# A nanobody against an Oleiphilus pyridoxamine 5'-phosphate oxidase domain protein

The target is a pyridoxamine 5'-phosphate oxidase N-terminal domain-containing protein from Oleiphilus sp. HI0079, possibly represented here by a single domain.

Target sequence: MTSGSEAKQNEIANQIRSILNHQVQSVLATQGQGVLYQHLMAYSAVDDLSSIYLASFDNTQKVRNIRANPNVSLLWDNRTGNNKDHTEGFALSAHGSADIVNTGSRPDLIEQLRNRNDSLTKLLNAEQSVLIVINIKAYQLAIGYTQTMVYEPR

The site comprises a helical stretch from Thr121 to Asn125 and the loop that follows, Ala126 to Gln128. Nearby lie Ser56 and Phe57 on a strand, Thr60 in a loop, and the helical residues Lys62, Thr103 and Arg114. The binder is a nanobody, numbered sequentially rather than by an antibody convention. All structures and outcomes described here are computed predictions, and none comes from an assay.

Starting nanobody: QVQLQESGGGLVQPGGSLRLSCAASGSTFSSLIFGWYRQDPGKGRELVALISTRGKTYYAGSVKGRFTISRDNAKNTVYLEMSSLKPEDTAVYYCNADKFVGERIGEEFWGQGTQVTVSS

Folding the sequences together gives this model.
């Protein structure tokens, strides 16, 4: 029998999946030489929430940061730029470990990114592009900004 | 500044072939990425094919296996070889050239278009 804790975790996972399916960009945070950087990027997520995929040019600050320190975080939100942002909407964050992967070795991930993000087609076809594959350790979800829920994919 | 001129369009029967050409002038050809787009009346432009600075290609699913994009850096020309043409391929075809600034398209250039009509 599924316990009440498992049912709540499944509901949180469904909420996270819904957010990830409807959002188009995420803020990726990286660290290099003691400096924190933030990069606004298109992404794709696997259905079981275990991984997030992004594309970047190889010779960029974010890729240099990840190669030196693979610990990263991500943020999604639905803020509108008005006072309702103080009480409504969501904030979803995640953290995990990033790998830099050659685009040629994962054509399946390239196709998933392109299908979800048609505007990336030229970037994904550039020879200097690499994949950033993030193995997620945990998500933190707040809806209405009143309580943080935590989900750890398996 | 880059100027693009398409040629090679025309009327062809279903199953036929055409070769479109795009002559580029006014900038360093080898640093540009090129694409072919097509447009039906009253609709937006649809990506058909892309070719990178070093020749990596991408094709829309609707033309994959029938169309081939290529570039000749010595002649500053991009080609679209079209075979097994269908009535659905009827459109104005536009040559496009782009240049990245960082990871974004910073400059974008378009030709005037050339009509391709596939009809009995």
């Amino acid at each position: 029998m599924t316990s009440g804790s498992e049912a709540k975790q499944n509901e949180i996972a469904n909420q996270i999946r819904s957010i990830l399916n409807h959002q188009v960009q995420s803020v990726l945070a990286t660290q290099g030489q003691g400096v924190l950087y933030q990069h606004l990027m298109a992404y794709s997520a696997v259905d079981d929430l275990s991984s997030i995929y992004l594309a970047s040019f190889d010779n960029t600050q974010k890729v240099r940061n990840i190669r030196a320190n693979p610990n990263v975080s991500l943020l999604w939100d639905n803020r509108t730029g008005n006072n309702k942002d103080h009480t409504e909407g969501f904030a979803l964050s995640a953290h995990g470990s990033a790998d830099i992967v050659n685009t040629g070795s994962r054509p399946d991930l390239i196709e998933q990114l392109r299908n979800r993000n048609d505007s990336l087609t030229k970037l994904l076809n550039a020879e200097q592009s690499v994949l950033i594959v993030i193995n997620i350790k945990a998500y933190q979800l707040a809806i209405g900004y009143t309580q943080t829920m935590v989900y750890e994919p398996r | 500044q880059v100027q693009l001129q398409e040629s090679g369009g025309g009327l062809v029967q279903p199953g036929g072939s055409l070769r479109l050409s795009c002559a580029a002038s006014g900038s360093t050809f080898s640093s540009l990425i090129f694409g072919w787009y097509r447009q039906d009346p009253g609709k937006g432009r649809e990506l058909v094919a892309l070719i990178s600075t070093r020749g990596k290609t991408y094709y829309a699913g609707s033309v994959k296996g029938r169309f081939t994009i290529s570039r000749d850096n010595a002649k500053n020309t991009v080609y679209l070889e079209m075979s097994s043409l269908k009535p659905e391929d009827t459109a104005v075809y536009y040559c496009n050239a782009d240049k990245f600034v960082g990871e974004r398209i910073g400059e974008e250039f378009w030709g005037q278009g050339t009509q391709v009509t596939v009809s009995s």

Each design is made from, and compared with, the best one so far, called the template. Replacements are always in the binder.

## The CDR loops along the target's helix

The first design combines Ile33→Leu in CDR1 with Arg54→Lys and Lys56→Arg in CDR2. In the template, Ile33 rests against target Lys122, Arg54 lies against Glu127, and Lys56 contacts Asn125, including through a backbone hydrogen bond. Predicted affinity falls sharply, and no reliable complex emerges. Charge is conserved throughout, which suggests that side-chain shape matters, although no single replacement can be blamed.

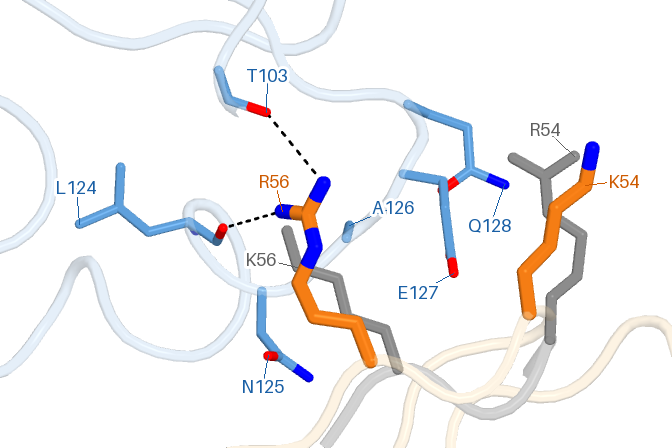
Lys56→Arg and Arg54→Lys near target Asn125 and Glu127, with old side chains in gray, new ones in orange and target residues in blue. Each close-up shows one of several predicted models, with close polar atoms joined by dashes; the text goes by what most predictions agree on, which may be fewer bonds.

Phe100→Gly removes a CDR3 ring that sits against target Phe57, Lys122 and Leu123. The replacement is predicted to be very harmful, leaving the binder's placement uncertain. Glycine probably leaves this largely nonpolar patch uncovered while also loosening the loop.

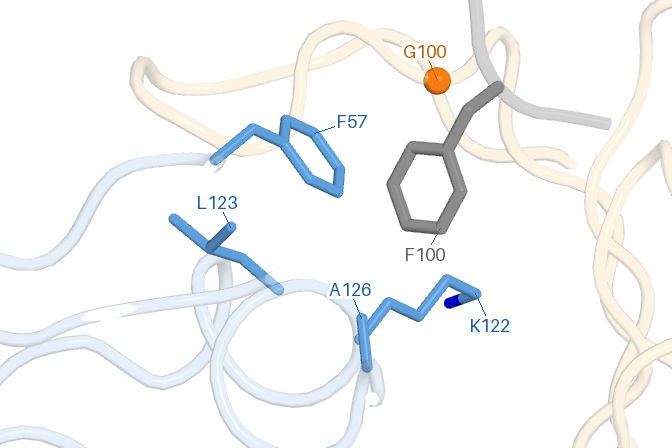
Phe100→Gly beside target Phe57, Lys122, Leu123 and Ala126.

Ser52→Ala deletes a CDR2 hydroxyl that hydrogen-bonds to target Glu127. This design outperforms the template in silico and takes its place. Ala52 only grazes Asn125 and Glu127, but binder Thr53 and the backbone of Gly55 now hydrogen-bond to Glu127. The loop appears to hold the glutamate better through these groups than through the serine, so giving up a hydrogen bond need not be a net loss.

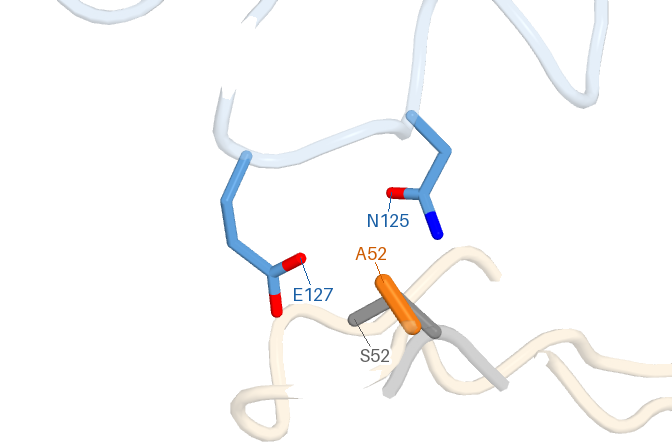
Ser52→Ala beside target Asn125 and Glu127.

The next design carries Gly55→Pro, Tyr58→Phe and Gly102→Pro. Binder Gly55 makes its backbone bond to Glu127, while Tyr58 hydrogen-bonds to target Arg114 and lies against Arg114, Thr121 and Asn125. Gly102, in CDR3, just brushes Phe57. Predicted binding is greatly reduced, with no dependable model of the complex. Proline lacks an amide hydrogen and restricts the backbone, and phenylalanine lacks the tyrosine hydroxyl; any of these could be responsible.

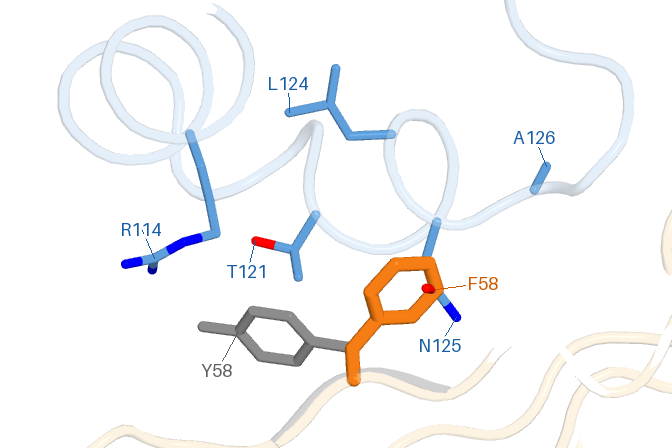
Tyr58→Phe, laid onto the earlier design's pose, near target Arg114, Thr121 and Asn125.

Lys56→Leu, Tyr58→Asn and Phe100→Gln are introduced together. Binder Lys56 now contacts both Asn125 and Glu127, with backbone hydrogen bonds to each. Tyr58 covers Arg114, Thr121 and Asn125, and Phe100 reaches Ala126 as well as its earlier partners. The combination is expected to reduce affinity severely, and the binder finds no well-defined position. Exchanging two rings for smaller polar amides plausibly costs buried surface, but this cannot be separated from the loss of the lysine.

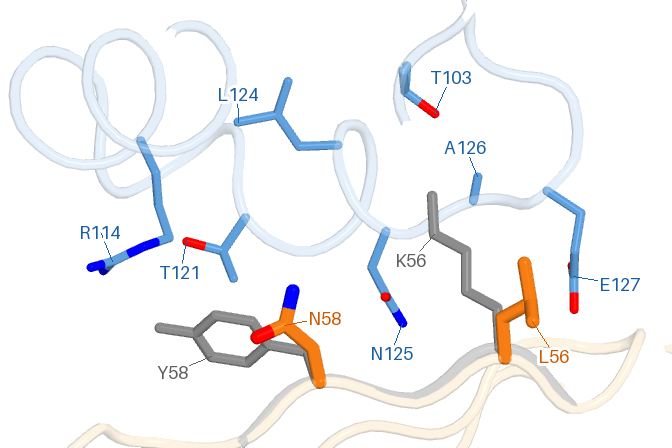
Lys56→Leu and Tyr58→Asn, laid onto the earlier design's pose, near target Arg114, Thr121, Asn125 and Glu127.

Phe100→Tyr adds a hydroxyl to the ring that meets target Phe57, Lys122, Leu123 and Ala126. Predicted affinity drops steeply. With no trustworthy complex to inspect, the cause is uncertain, but a polar group at the tip of the ring may be buried without a partner.

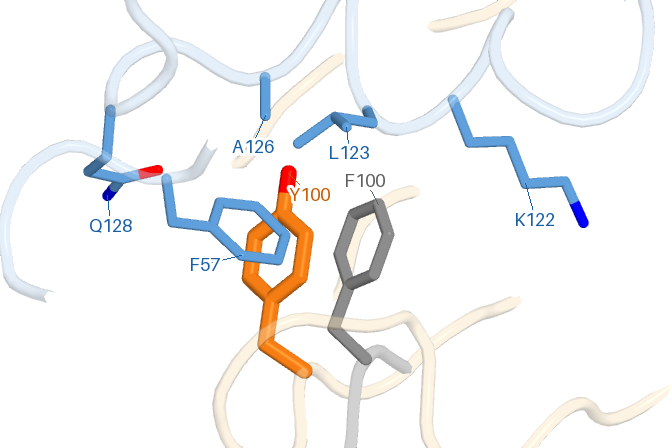
Phe100→Tyr beside target Phe57, Lys122, Leu123 and Ala126.

## The surface around target Lys122

Leu50→Ser alters a CDR2 residue that presses against target Thr121 and Lys122. The design underperforms by a wide margin in silico and cannot be placed with confidence. Leucine probably complements the threonine methyl group and the lysine's hydrocarbon chain, a task for which serine is too short and polar.

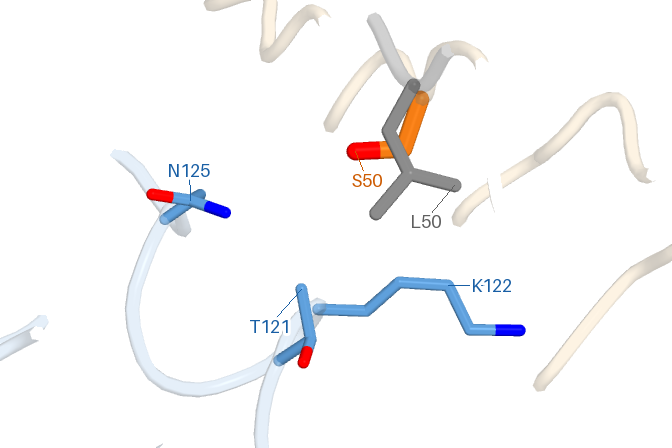
Leu50→Ser near target Thr121, Lys122 and Asn125.

Asp98→Gly removes a CDR3 side chain that touches target Lys122 and forms a salt bridge with it. Predicted binding is improved, and this design becomes the template. Gly98 makes no persistent contact with the target, but binder Glu108 now pairs with Lys122. The lysine thus keeps an acidic partner, perhaps a better placed one.

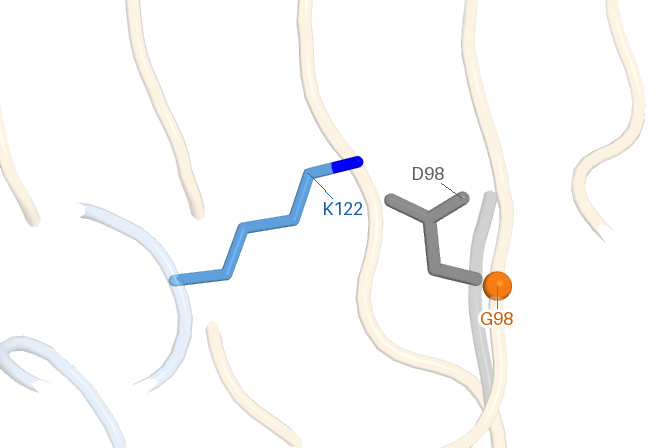
Asp98→Gly beside target Lys122.

Gly98→Tyr puts a large ring at this now noncontacting position. The replacement is predicted to be strongly harmful. Tyr98 does lie against Lys122, but binder Ile33 loses its hold on that residue, and Glu103 no longer rests on target Ser56. CDR2 also rearranges: Ala52 meets Glu127, Arg54 forms a salt bridge with it, and Lys56 trades its backbone bond to Asn125 for a bond to the backbone of Leu124. The ring may be crowded among its present neighbors, disturbing the fit elsewhere.

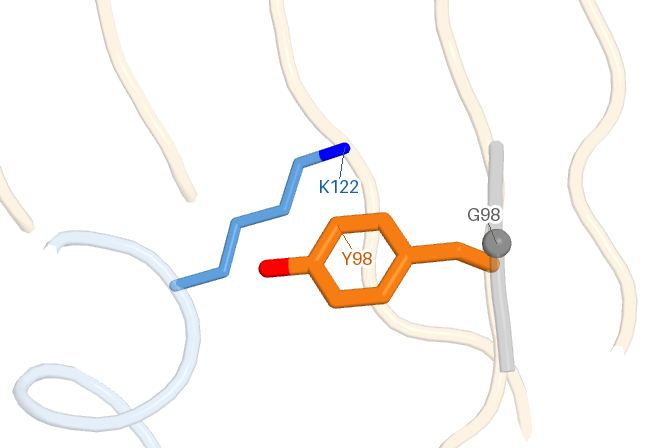
Gly98→Tyr beside target Lys122.

## CDR3 and its neighbors, from target Phe57 to Lys122

Gly102→Val changes a residue that has only glancing contact with target Phe57. Predicted affinity falls far below that of the template, and no convincing complex is obtained. Contacts do not explain this; the loop may need a backbone conformation that glycine adopts easily and branched valine does not.

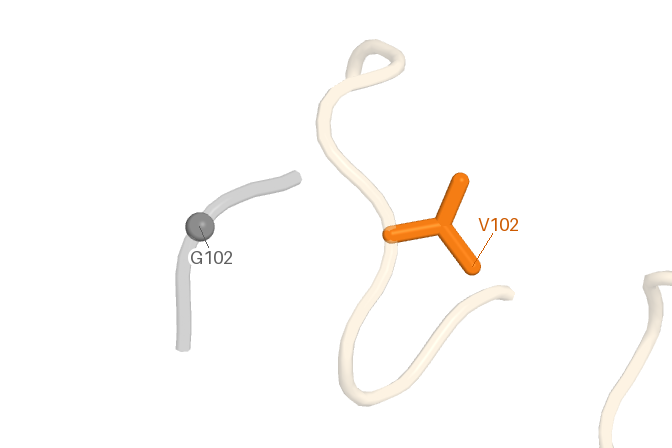
Gly102→Val, laid onto the earlier design's pose, with no target residue close enough to be drawn.

Another design joins Ile33→Ala, Gly98→Tyr and Phe100→Trp. In the template, Ile33 touches target Lys122, Gly98 has no lasting partner, and Phe100 covers Phe57, Lys122, Leu123 and Ala126. Together the replacements are expected to enhance affinity, and all three pass into the new template.

Ala33 has no stable target contact, Tyr98 lies against Lys122, and Trp100 covers the same residues as the phenylalanine. Binder Leu50 gains contact with Asn125, and Lys56 bonds to the backbone of Leu124. Binder Glu103 now rests on Thr60 instead of Ser56 and Leu123. Since Tyr98 alone is predicted to be harmful, its effect depends on its neighbors. Ala33 may make room for it, and tryptophan may cover the nonpolar patch more fully, but neither contribution is isolated.

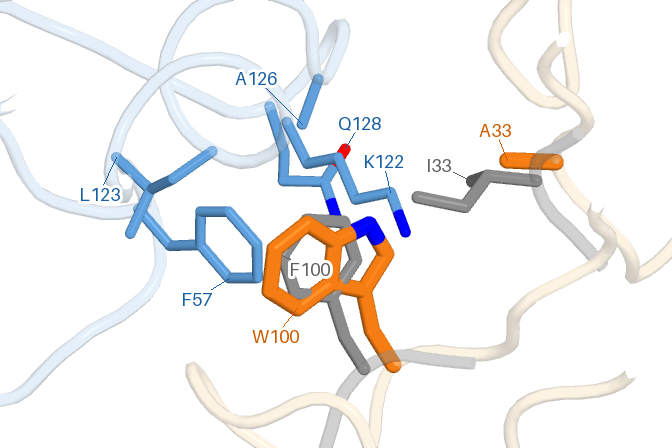
Phe100→Trp and Ile33→Ala near target Phe57, Lys122, Leu123 and Ala126.

Tyr98→Phe takes the hydroxyl off the ring lying against target Lys122. Predicted binding is essentially unchanged, and the template keeps tyrosine. Phe98 makes the same contact, suggesting that the hydroxyl contributes little.

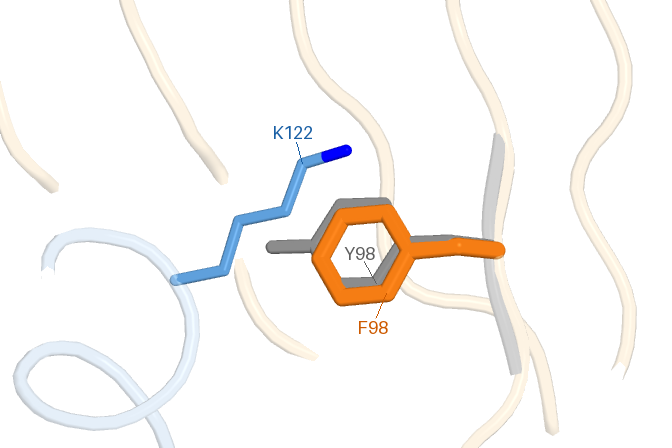
Tyr98→Phe beside target Lys122.

Asn96→Leu replaces a CDR3 amide that hydrogen-bonds to target Lys122. The change is predicted to be harmless but offers no clear gain, so Asn96 stays. Leucine scarcely reaches the lysine. The hydrogen bond seems dispensable, perhaps because binder Glu108 already supplies a polar partner.

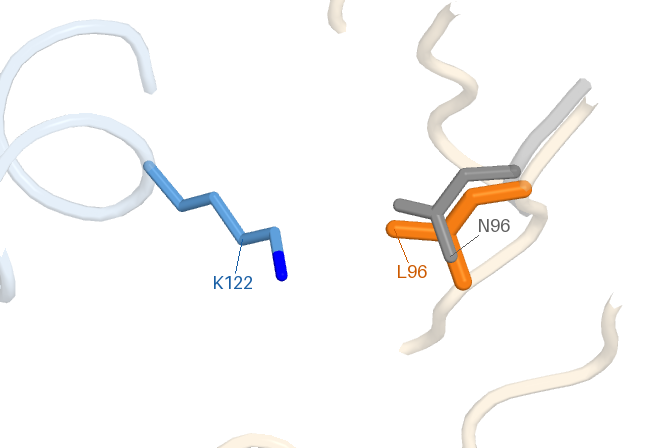
Asn96→Leu beside target Lys122.

## CDR2 at target Glu127

Gly55→Asn adds a side chain where the binder's backbone hydrogen-bonds to target Glu127. Predicted affinity stays about level, and the template is retained. Asn55 preserves the bond, probably because asparagine keeps the backbone amide hydrogen and tolerates many of the conformations open to glycine.

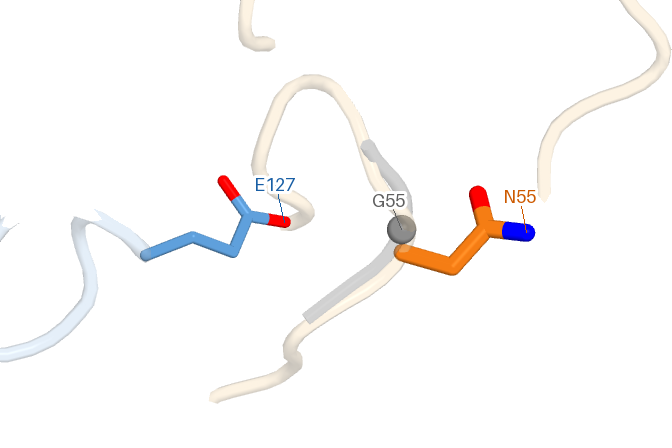
Gly55→Asn beside target Glu127.

Ala52→Tyr enlarges a residue that only skims target Asn125 and Glu127. The design underperforms in silico and is set aside. Tyr52 hydrogen-bonds to the backbone of Lys122 and lies against Asn125, Ala126 and Glu127. Binder Arg54 gains a salt bridge to Glu127, and Lys56 bonds to the backbone of Asn125. However, Leu50 loses contact with Thr121 and Asn125, and Thr53 loses its bond to Glu127. The ring seems to win its contacts by displacing more valuable ones.

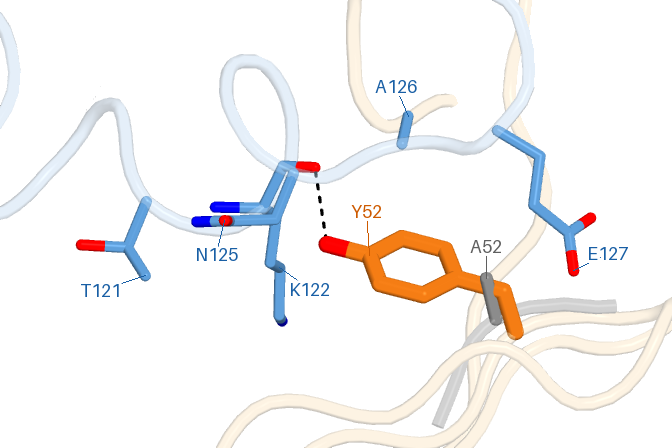
Ala52→Tyr near target Thr121, Lys122, Asn125, Ala126 and Glu127.

## The interface as a whole

The best design overall differs from the start by Ile33→Ala, Ser52→Ala, Asp98→Tyr and Phe100→Trp. It far outperforms the starting nanobody in silico, and its interface is modelled with confidence.

Final nanobody: QVQLQESGGGLVQPGGSLRLSCAASGSTFSSLAFGWYRQDPGKGRELVALIATRGKTYYAGSVKGRFTISRDNAKNTVYLEMSSLKPEDTAVYYCNAYKWVGERIGEEFWGQGTQVTVSS

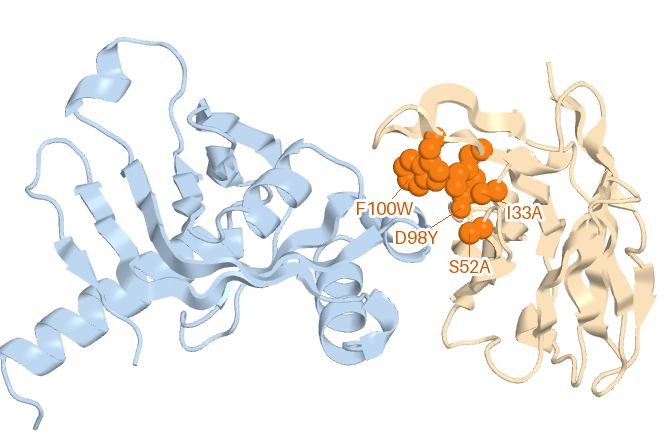
The final complex, with the target in pale blue, the binder in pale orange and side chains that differ from the start as orange spheres.

The predictions favor nonpolar cover for the target's helix and the adjoining Phe57. Binder position 100 suits phenylalanine or, alongside Ala33 and Tyr98, tryptophan. Leu50 covers Thr121, Lys122 and Asn125. Target Lys122 takes an acidic partner in Glu108 and, with Ala33 and Trp100 present, a tyrosine or phenylalanine ring at position 98.

At target Glu127, the predictions favor a small, nonpolar residue at binder position 52, with hydrogen bonds supplied by Thr53 and the backbone of residues 54 to 56. Binder Lys56 and Tyr58 flank Asn125, while Glu103 bonds to target Ser56 and the Phe57 backbone and pairs with Lys62. These three binder residues persist in every template, though none is tested alone. Positions 55 and 96 allow some variation.

The predictions argue against serine at binder position 50, tyrosine at 52, glycine or tyrosine at 100, valine in place of Gly102, and tyrosine at 98 while Ile33 and Phe100 remain.